The target is UPF0102 protein PERMA_0362 from Persephonella marina.

Its sequence: MFSWIKGKEGEDKAVEYLRNSGYRILERNFRSRFGEIDIIAEDNGTIVIVEVRSKGSTGYGYPEESIDHKKVRKIIKTAQFYLLKRDIKGKQVRFDIISIVNNNIFHIKNAFDLDY

Our starting nanobody, numbered sequentially rather than by an antibody scheme: EVQLLESGGGLVQPGGSLRLSCAASGFTFSNTPSYWVRQAPGKGPEWVSTISSKSGRTYYADSVKGRFTISRDNSKNTLYLQMNSLRAEDTAVYYCAKFEVTYDDHLRYYRGQGTLVTVSS

The predicted pose of the binder on its target:
């Protein structure tokens, strides 16, 4: 049985990976009444909303997991709140997943569209 | 039933080219982003490229930028990966993949069985 468990260590590894890949980290654990976002970063002027997923001691199988569409909608609302709060205008926004299993990083760019 | 079927793999010399195809049944590629993932022998999976659902924007792993091109033909419901200037380190099983919205309001991950690309002298 596979499960996706977000951990502090996994989030730290994702931040380090993003910085090493040339991203600028804007926020970590940004919260709103709608939900929270693990990492908000910038990649060449694009705002990147990052969901971090890491496996604990269980096996692997990132591609077979399903994601509750309600969670995705909450992330979208939280991202919109962030953009308003920071007065960010005219920038592209992208939603990425970073999966971490046994120190292997699997970074999917644009895993979901934010205009559902 | 949703199915993804990759094809176009094979043995190729370094510097050569291949074009991979992914045919879909049971859904439409244009509804959600689609991507290619590869897995080399003895290694974990590696994301290669994504094409967005609406805008058609493309994204690439640094290891393939400038050499690989992802594209989609909506009339044929087919995803493509054009691979040029192939190197030995591109040897892997290549999978097409996507999340698809199901009628139970979930985004479910789908991946094909893969197609093997071997780059060798």
């Amino acid at each position: 049985m596979f499960s996706w468990i977000k951990g502090k260590e996994g989030e730290d590894k994702a931040v380090e990976y993003l910085r090493n890949s040339g991203y600028r980290i804007l926020e970590r654990n940004f919260r709103s009444r709608f939900g929270e976002i693990d990492i908000i970063a910038e990649d060449n002027g694009t705002i990147v909303i990052v969901e971090v997923r890491s496996k604990g001691s269980t096996g692997y199988g990132y591609p077979e997991e399903s994601i509750d569409h309600k969670k995705v909608r909450k992330i979208i609302k939280t991202a919109q709140f962030y953009l308003l709060k920071r007065d960010i205008k005219g920038k592209q926004v992208r939603f990425d997943i970073i999966s971490i299993v046994n120190n292997n990083i699997f970074h999917i760019k644009n895993a979901f569209d934010l205009d559902y | 039933e949703v199915q993804l079927l990759e094809s176009g793999g094979g043995l190729v010399q370094p510097g050569g080219s291949l074009r991979l195809s992914c045919a879909a049944s049971g859904f439409t590629f244009s509804n959600t982003p689609s991507y290619w993932v590869r897995q080399a022998p003895g290694k974990g999976p590696e994301w290669v490229s994504t094409i967005s659902s609406k805008s058609g924007r493309t994204y690439y792993a640094d290891s393939v930028k400038g050499r690989f091109t992802i594209s989609r033909d909506n009339s044929k419901n087919t995803l493509y990966l054009q691979m040029n200037s192939l190197r030995a380190e591109d040897t892997a099983v290549y999978y097409c993949a996507k999340f698809e919205v199901t009628y139970d309001d979930h985004l479910r991950y789908y991946r094909g069985q893969g197609t093997l690309v071997t780059v060798s002298s």

Every structure and binding effect here is a computer prediction, not a measurement.

## Y109N in CDR3

We begin with Y109N, which trades a large aromatic side chain in the binder for a small amide. The starting design has no reliable placement on the target, so we cannot say what Tyr109 touches.

The predicted consequence for complex formation is a gain, and this variant becomes the running best. Asn109 makes a backbone-to-backbone hydrogen bond with target Glu65. That bond does not use the side chain, so the benefit may be indirect, with a small polar residue letting the loop settle.

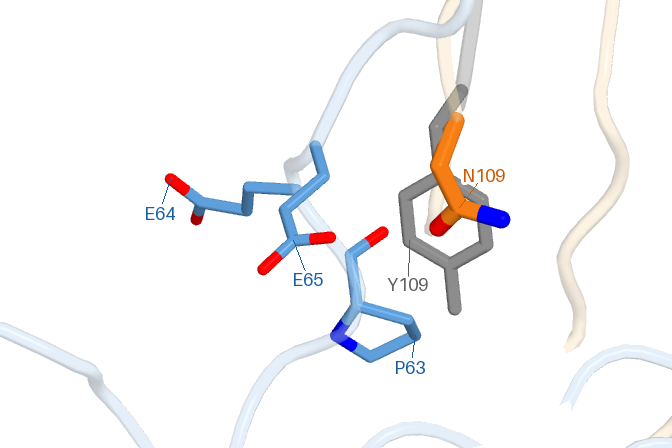
Y109N near target Pro63, Glu64 and Glu65, with the old side chain gray, the new one orange and target residues blue. In every panel, a dashed line is a polar contact in that particular model; some don't hold up in repeat predictions, and the text doesn't count them.

## N109M in CDR3

At the same position, N109M replaces the asparagine, whose backbone bonds to target Glu65, with a longer, nonpolar methionine.

In the model, this appears to impair binding severely, so we keep Asn109. The binder no longer finds a dependable pose. Perhaps methionine, like the original tyrosine, is too bulky or hydrophobic here.

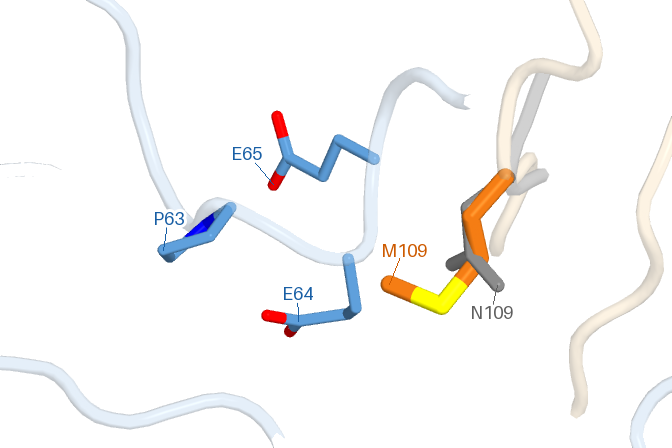
N109M beside target Pro63, Glu64 and Glu65.

## P33Y in CDR1

Now consider the binder's Pro33, which rests against target Asn110, Phe112 and Asp113. P33Y gives it a large aromatic side chain.

With tyrosine in place, predicted binding is far weaker than for the running best, and proline stays. No convincing complex emerges, possibly because the ring needs more room than this spot offers.

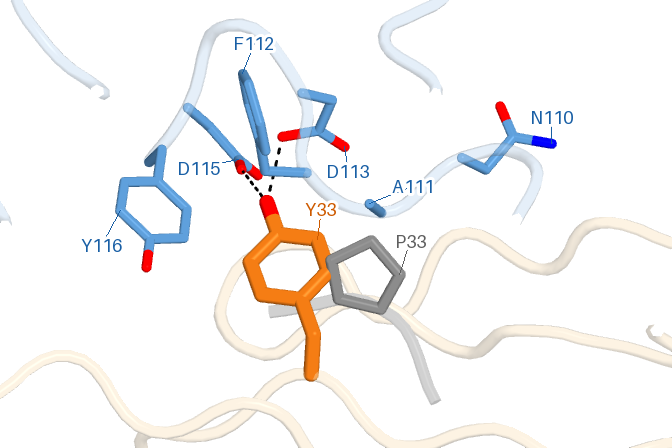
P33Y with the target stretch from Asn110 to Asp113, plus Asp115 and Tyr116.

## H106R in CDR3

The binder's His106 lies against target Ile67 and Asp68. H106R supplies a longer side chain with a dependable positive charge.

This variant is predicted to associate more readily than the running best, and we carry it forward. Arg106 touches Asp68 and forms a salt bridge with it. Elsewhere, binder Phe99 gains contact with target Ile108, while binder Arg57 loses a hydrogen bond to target Gln92. Charge pairing is a plausible reason, though the added hydrophobic contact may contribute.

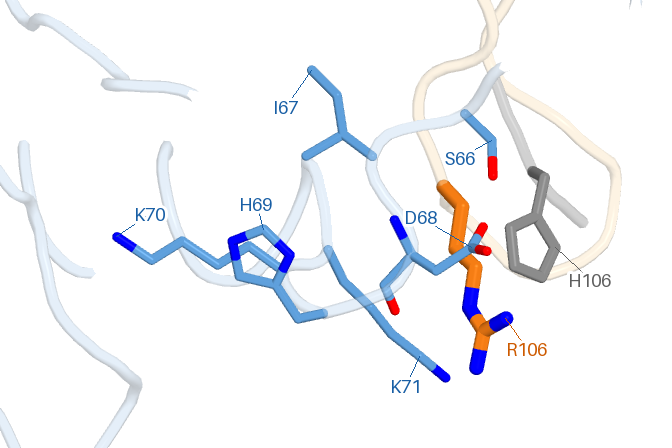
H106R alongside target residues Ser66 to Lys71, including Asp68.

## F99L in CDR3

That same binder Phe99 sits against target Ile97, Ile108 and Ala111. F99L keeps it hydrophobic but removes the ring.

With leucine introduced, the computed affinity falls sharply, so phenylalanine remains. We get no trustworthy pose. The likely lesson is that this nonpolar patch needs the ring's size and flat shape as well as its greasiness.

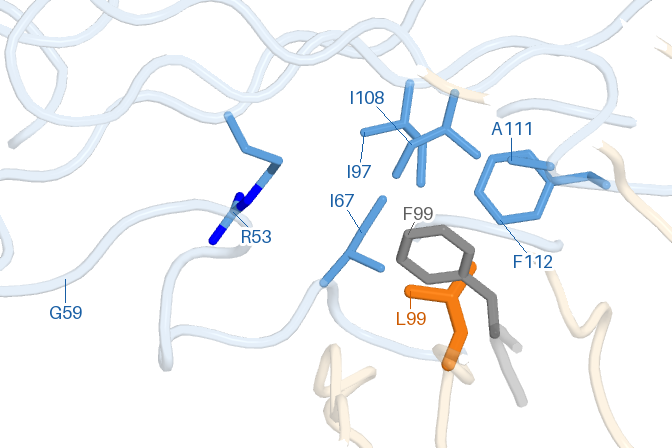
F99L among target residues including Ile97, Ile108, Ala111 and Phe112.

## S53H in CDR2

The binder's Ser53 hydrogen-bonds to target Asp113 through both backbone and side chain. S53H exchanges its hydroxyl for an imidazole ring.

Against the running best, the predicted binding outcome is a large loss, and we keep serine. The binder's placement becomes uncertain. Histidine can donate hydrogen bonds too, but probably cannot reproduce serine's close fit against the carboxylate.

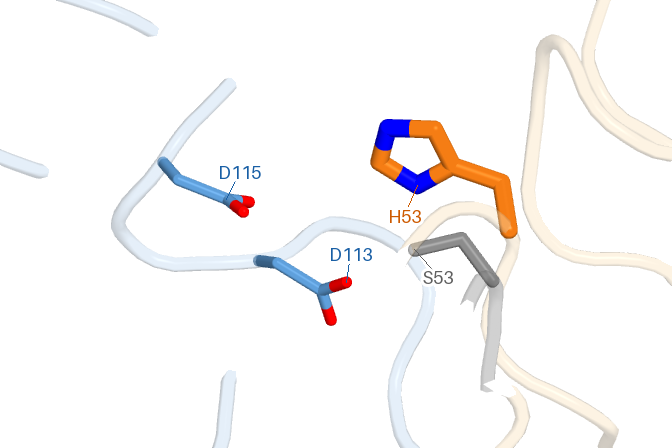
S53H near target Asp113 and Asp115.

## T50E in CDR2

The binder's Thr50 hydrogen-bonds to the backbone of target Lys109 and touches Asn110. T50E adds length and a negative charge.

For complex formation, the modelled consequence is a loss, so threonine stays. The binder adopts a different pose, where Glu50 forms a salt bridge with target Arg73 and a hydrogen bond with Tyr116. Glutamate may fit the original site poorly, and attractive new contacts need not repay a rearranged interface.

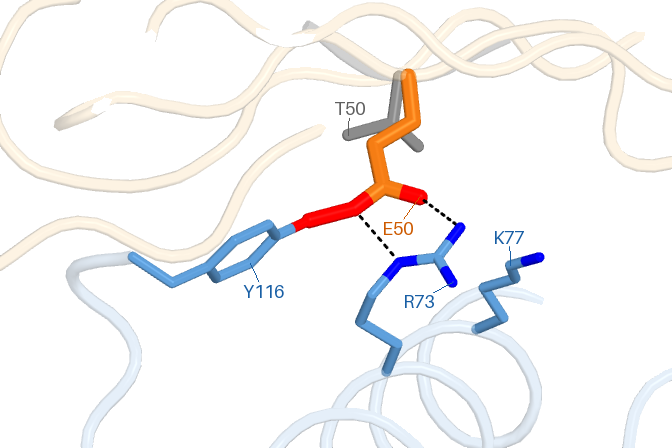
T50E with target Arg73, Lys77 and Tyr116, the old binder overlaid on the new pose.

## D105Y in CDR3

D105Y puts a neutral aromatic residue in place of the binder's Asp105. That aspartate nestles against target Lys71, Val72 and Arg73, hydrogen-bonds to the backbones of Val72 and Arg73, and forms a salt bridge with Arg73.

The change appears to weaken predicted binding greatly, and we drop it. No reliable pose remains, presumably because tyrosine offers neither the charge nor the compact shape suited to this basic stretch.

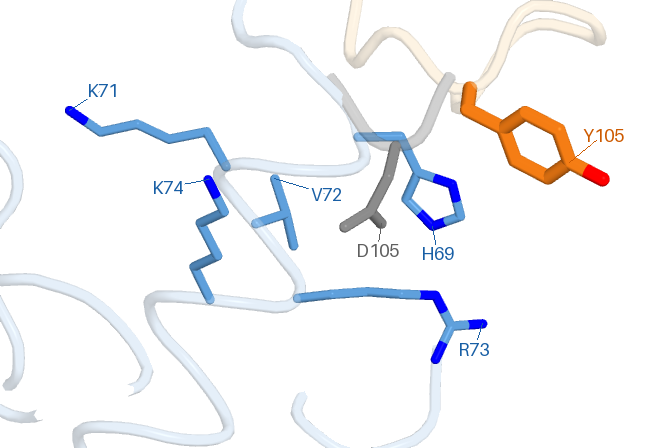
D105Y beside target His69, Lys71, Val72, Arg73 and Lys74.

## N109F in CDR3

We return to the binder's Asn109 and its backbone bond to target Glu65. N109F installs the original tyrosine's ring without the hydroxyl.

With phenylalanine there, binding is expected to be much weaker than for the running best, so Asn109 stays. The resulting pose is too uncertain to interpret. Tyrosine, methionine and phenylalanine all trail asparagine, suggesting a preference for something small and polar.

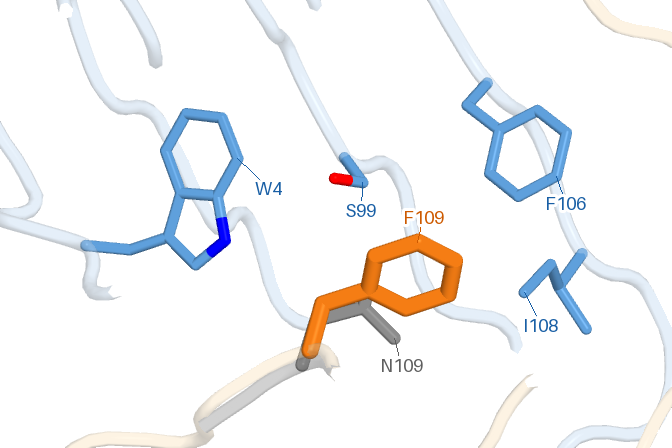
N109F with target Trp4, Ser99, Phe106 and Ile108, the old binder overlaid on the new pose.

## D105W in CDR3

D105W brings tryptophan to the binder's Asp105, which grips target Lys71 through Arg73 with hydrogen bonds and a salt bridge.

In the prediction, this variant associates far less readily than the running best, and we keep aspartate. Trp105 leans on target His69 and Arg73, but the polar bonds are gone. Binder Leu107 and Arg108 lose contact with target Val72 and Ser66, respectively. New contacts, from binder Pro33 to target Asn110 and binder Gln39 to target Tyr60, do not compensate. As with tyrosine, losing a small acidic anchor seems the likely cause.

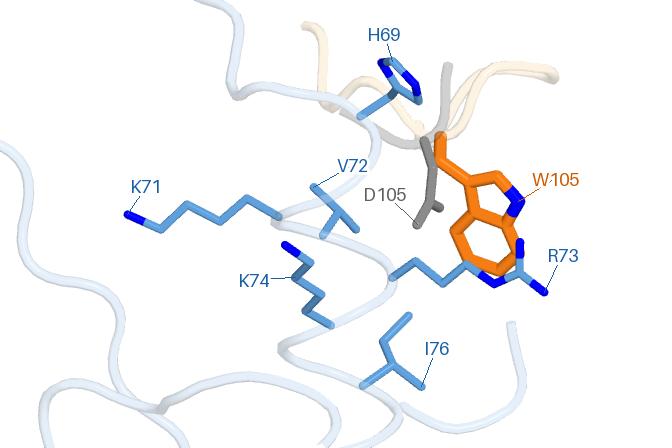
D105W with target His69, Lys71 through Lys74, and Ile76.

## R57T in CDR2

In the running best, the binder's Arg57 has no lasting contact with the target. R57T makes it short and neutral.

Once threonine is introduced, predicted affinity rises, giving us a new running best. Thr57 has no stable partner either, but binder Trp47 now meets target His107, and binder Val101 meets target Val72. The binder may sit a little differently, although contacts at position 57 do not explain the gain.

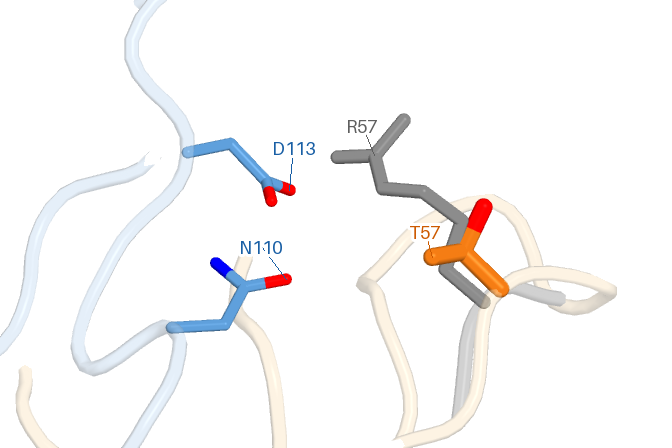
R57T with target Asn110 and Asp113.

## D104W in CDR3

The binder's Asp104 only grazes target Lys71. D104W replaces this small acid with a large indole.

Relative to the running best, the computed binding outcome is a heavy loss, so Asp104 stays. Trp104 likewise just brushes Lys71. Binder Pro33 gains contacts with target Asn110, Ala111 and Tyr116, but binder Lys54 loses its salt bridge to target Asp115. Next door, binder Asp105 loses its packing against target Val72 and its hydrogen bond to the Arg73 backbone. The bulky ring may be disturbing that neighbouring anchor.

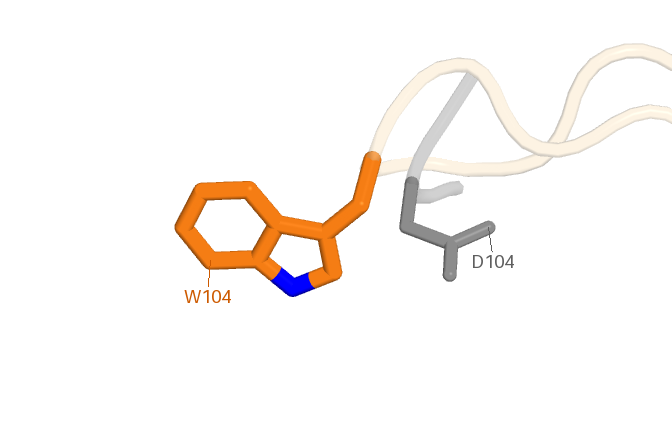
D104W, with no target residue near enough to draw.

## P33S in CDR1

The binder's Pro33 now rests on target Phe112 and Asp113. P33S keeps the residue small while adding hydrogen-bonding groups.

The predicted effect on complex formation is essentially nil, and the running best keeps proline. Ser33 still touches Phe112, hydrogen-bonds to the backbone of target Asn110, and bonds to Asp113 through its own backbone. Binder Pro45 gains contact with target Gly59 and Tyr60, while binder Lys54 trades its salt bridge with target Asp115 for a hydrogen bond to the Leu114 backbone. These shifts may cancel out. Recalling tyrosine, we can infer that small size matters here.

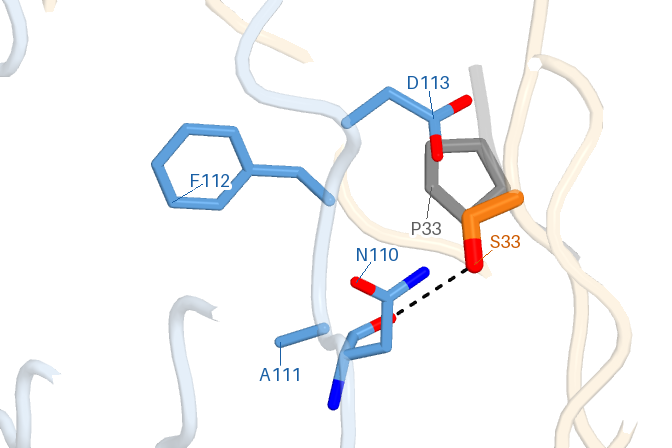
P33S beside target Asn110, Ala111, Phe112 and Asp113.

## Y59S in CDR2

The binder's Tyr59 lies against target Arg94, Lys109 and Asn110. Y59S retains a hydroxyl but removes the ring.

This appears to damage modelled binding badly, so tyrosine stays. The variant has no dependable pose, probably because serine cannot replace the broad surface that the ring offers those side chains.

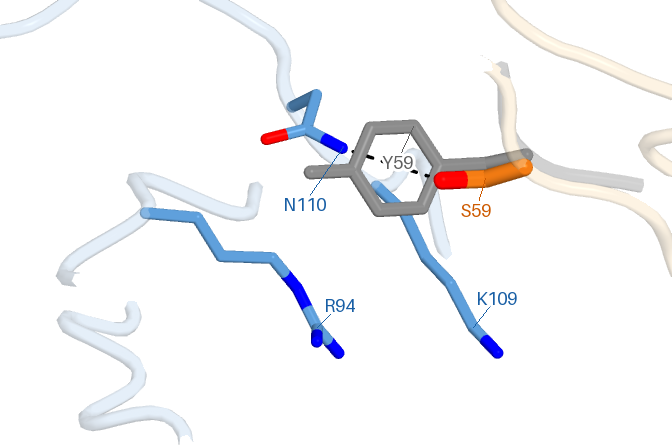
Y59S with target Arg94, Lys109 and Asn110.

## What this target wants

The best design overall carries Y109N, H106R and R57T: EVQLLESGGGLVQPGGSLRLSCAASGFTFSNTPSYWVRQAPGKGPEWVSTISSKSGTTYYADSVKGRFTISRDNSKNTLYLQMNSLRAEDTAVYYCAKFEVTYDDRLRNYRGQGTLVTVSS

It is predicted to bind far better than the starting design, although confidence in its interface is only moderate.

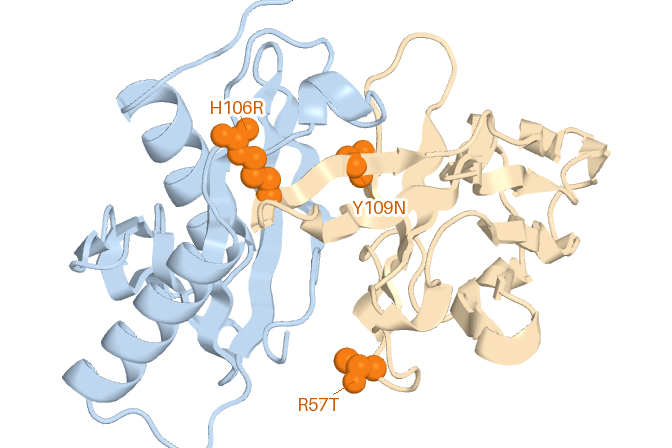
The whole final complex, with the target pale blue, the binder pale orange and side chains that differ from the start as orange spheres.

So what do the predictions favor? They favor binder aromatics on the target's strands: Phe99 against Ile97 and Ile108, and Tyr59 against Arg94 and Lys109. Binder Tyr35, Val37, Pro45 and Trp47 also cover the target strand from Phe106 to Lys109, though no variant tests them.

They also favor compact polar anchors on the binder: an acidic Asp105 at target Arg73, Ser53 at target Asp113, and Thr50 at the backbone of target Lys109. Binder position 33 seems to need a small residue, and position 109 does best with asparagine among those tried. Arginine is preferred to histidine at 106, although in the final model it rests on target Ile67 without the earlier salt bridge. Threonine is preferred to arginine at 57, apparently indirectly.

Finally, the predictions argue against shrinking the rings at binder positions 59 and 99, placing glutamate at 50, or adding bulk at 33, 53, 104, 105 or 109, even where the existing side chain hardly meets the target.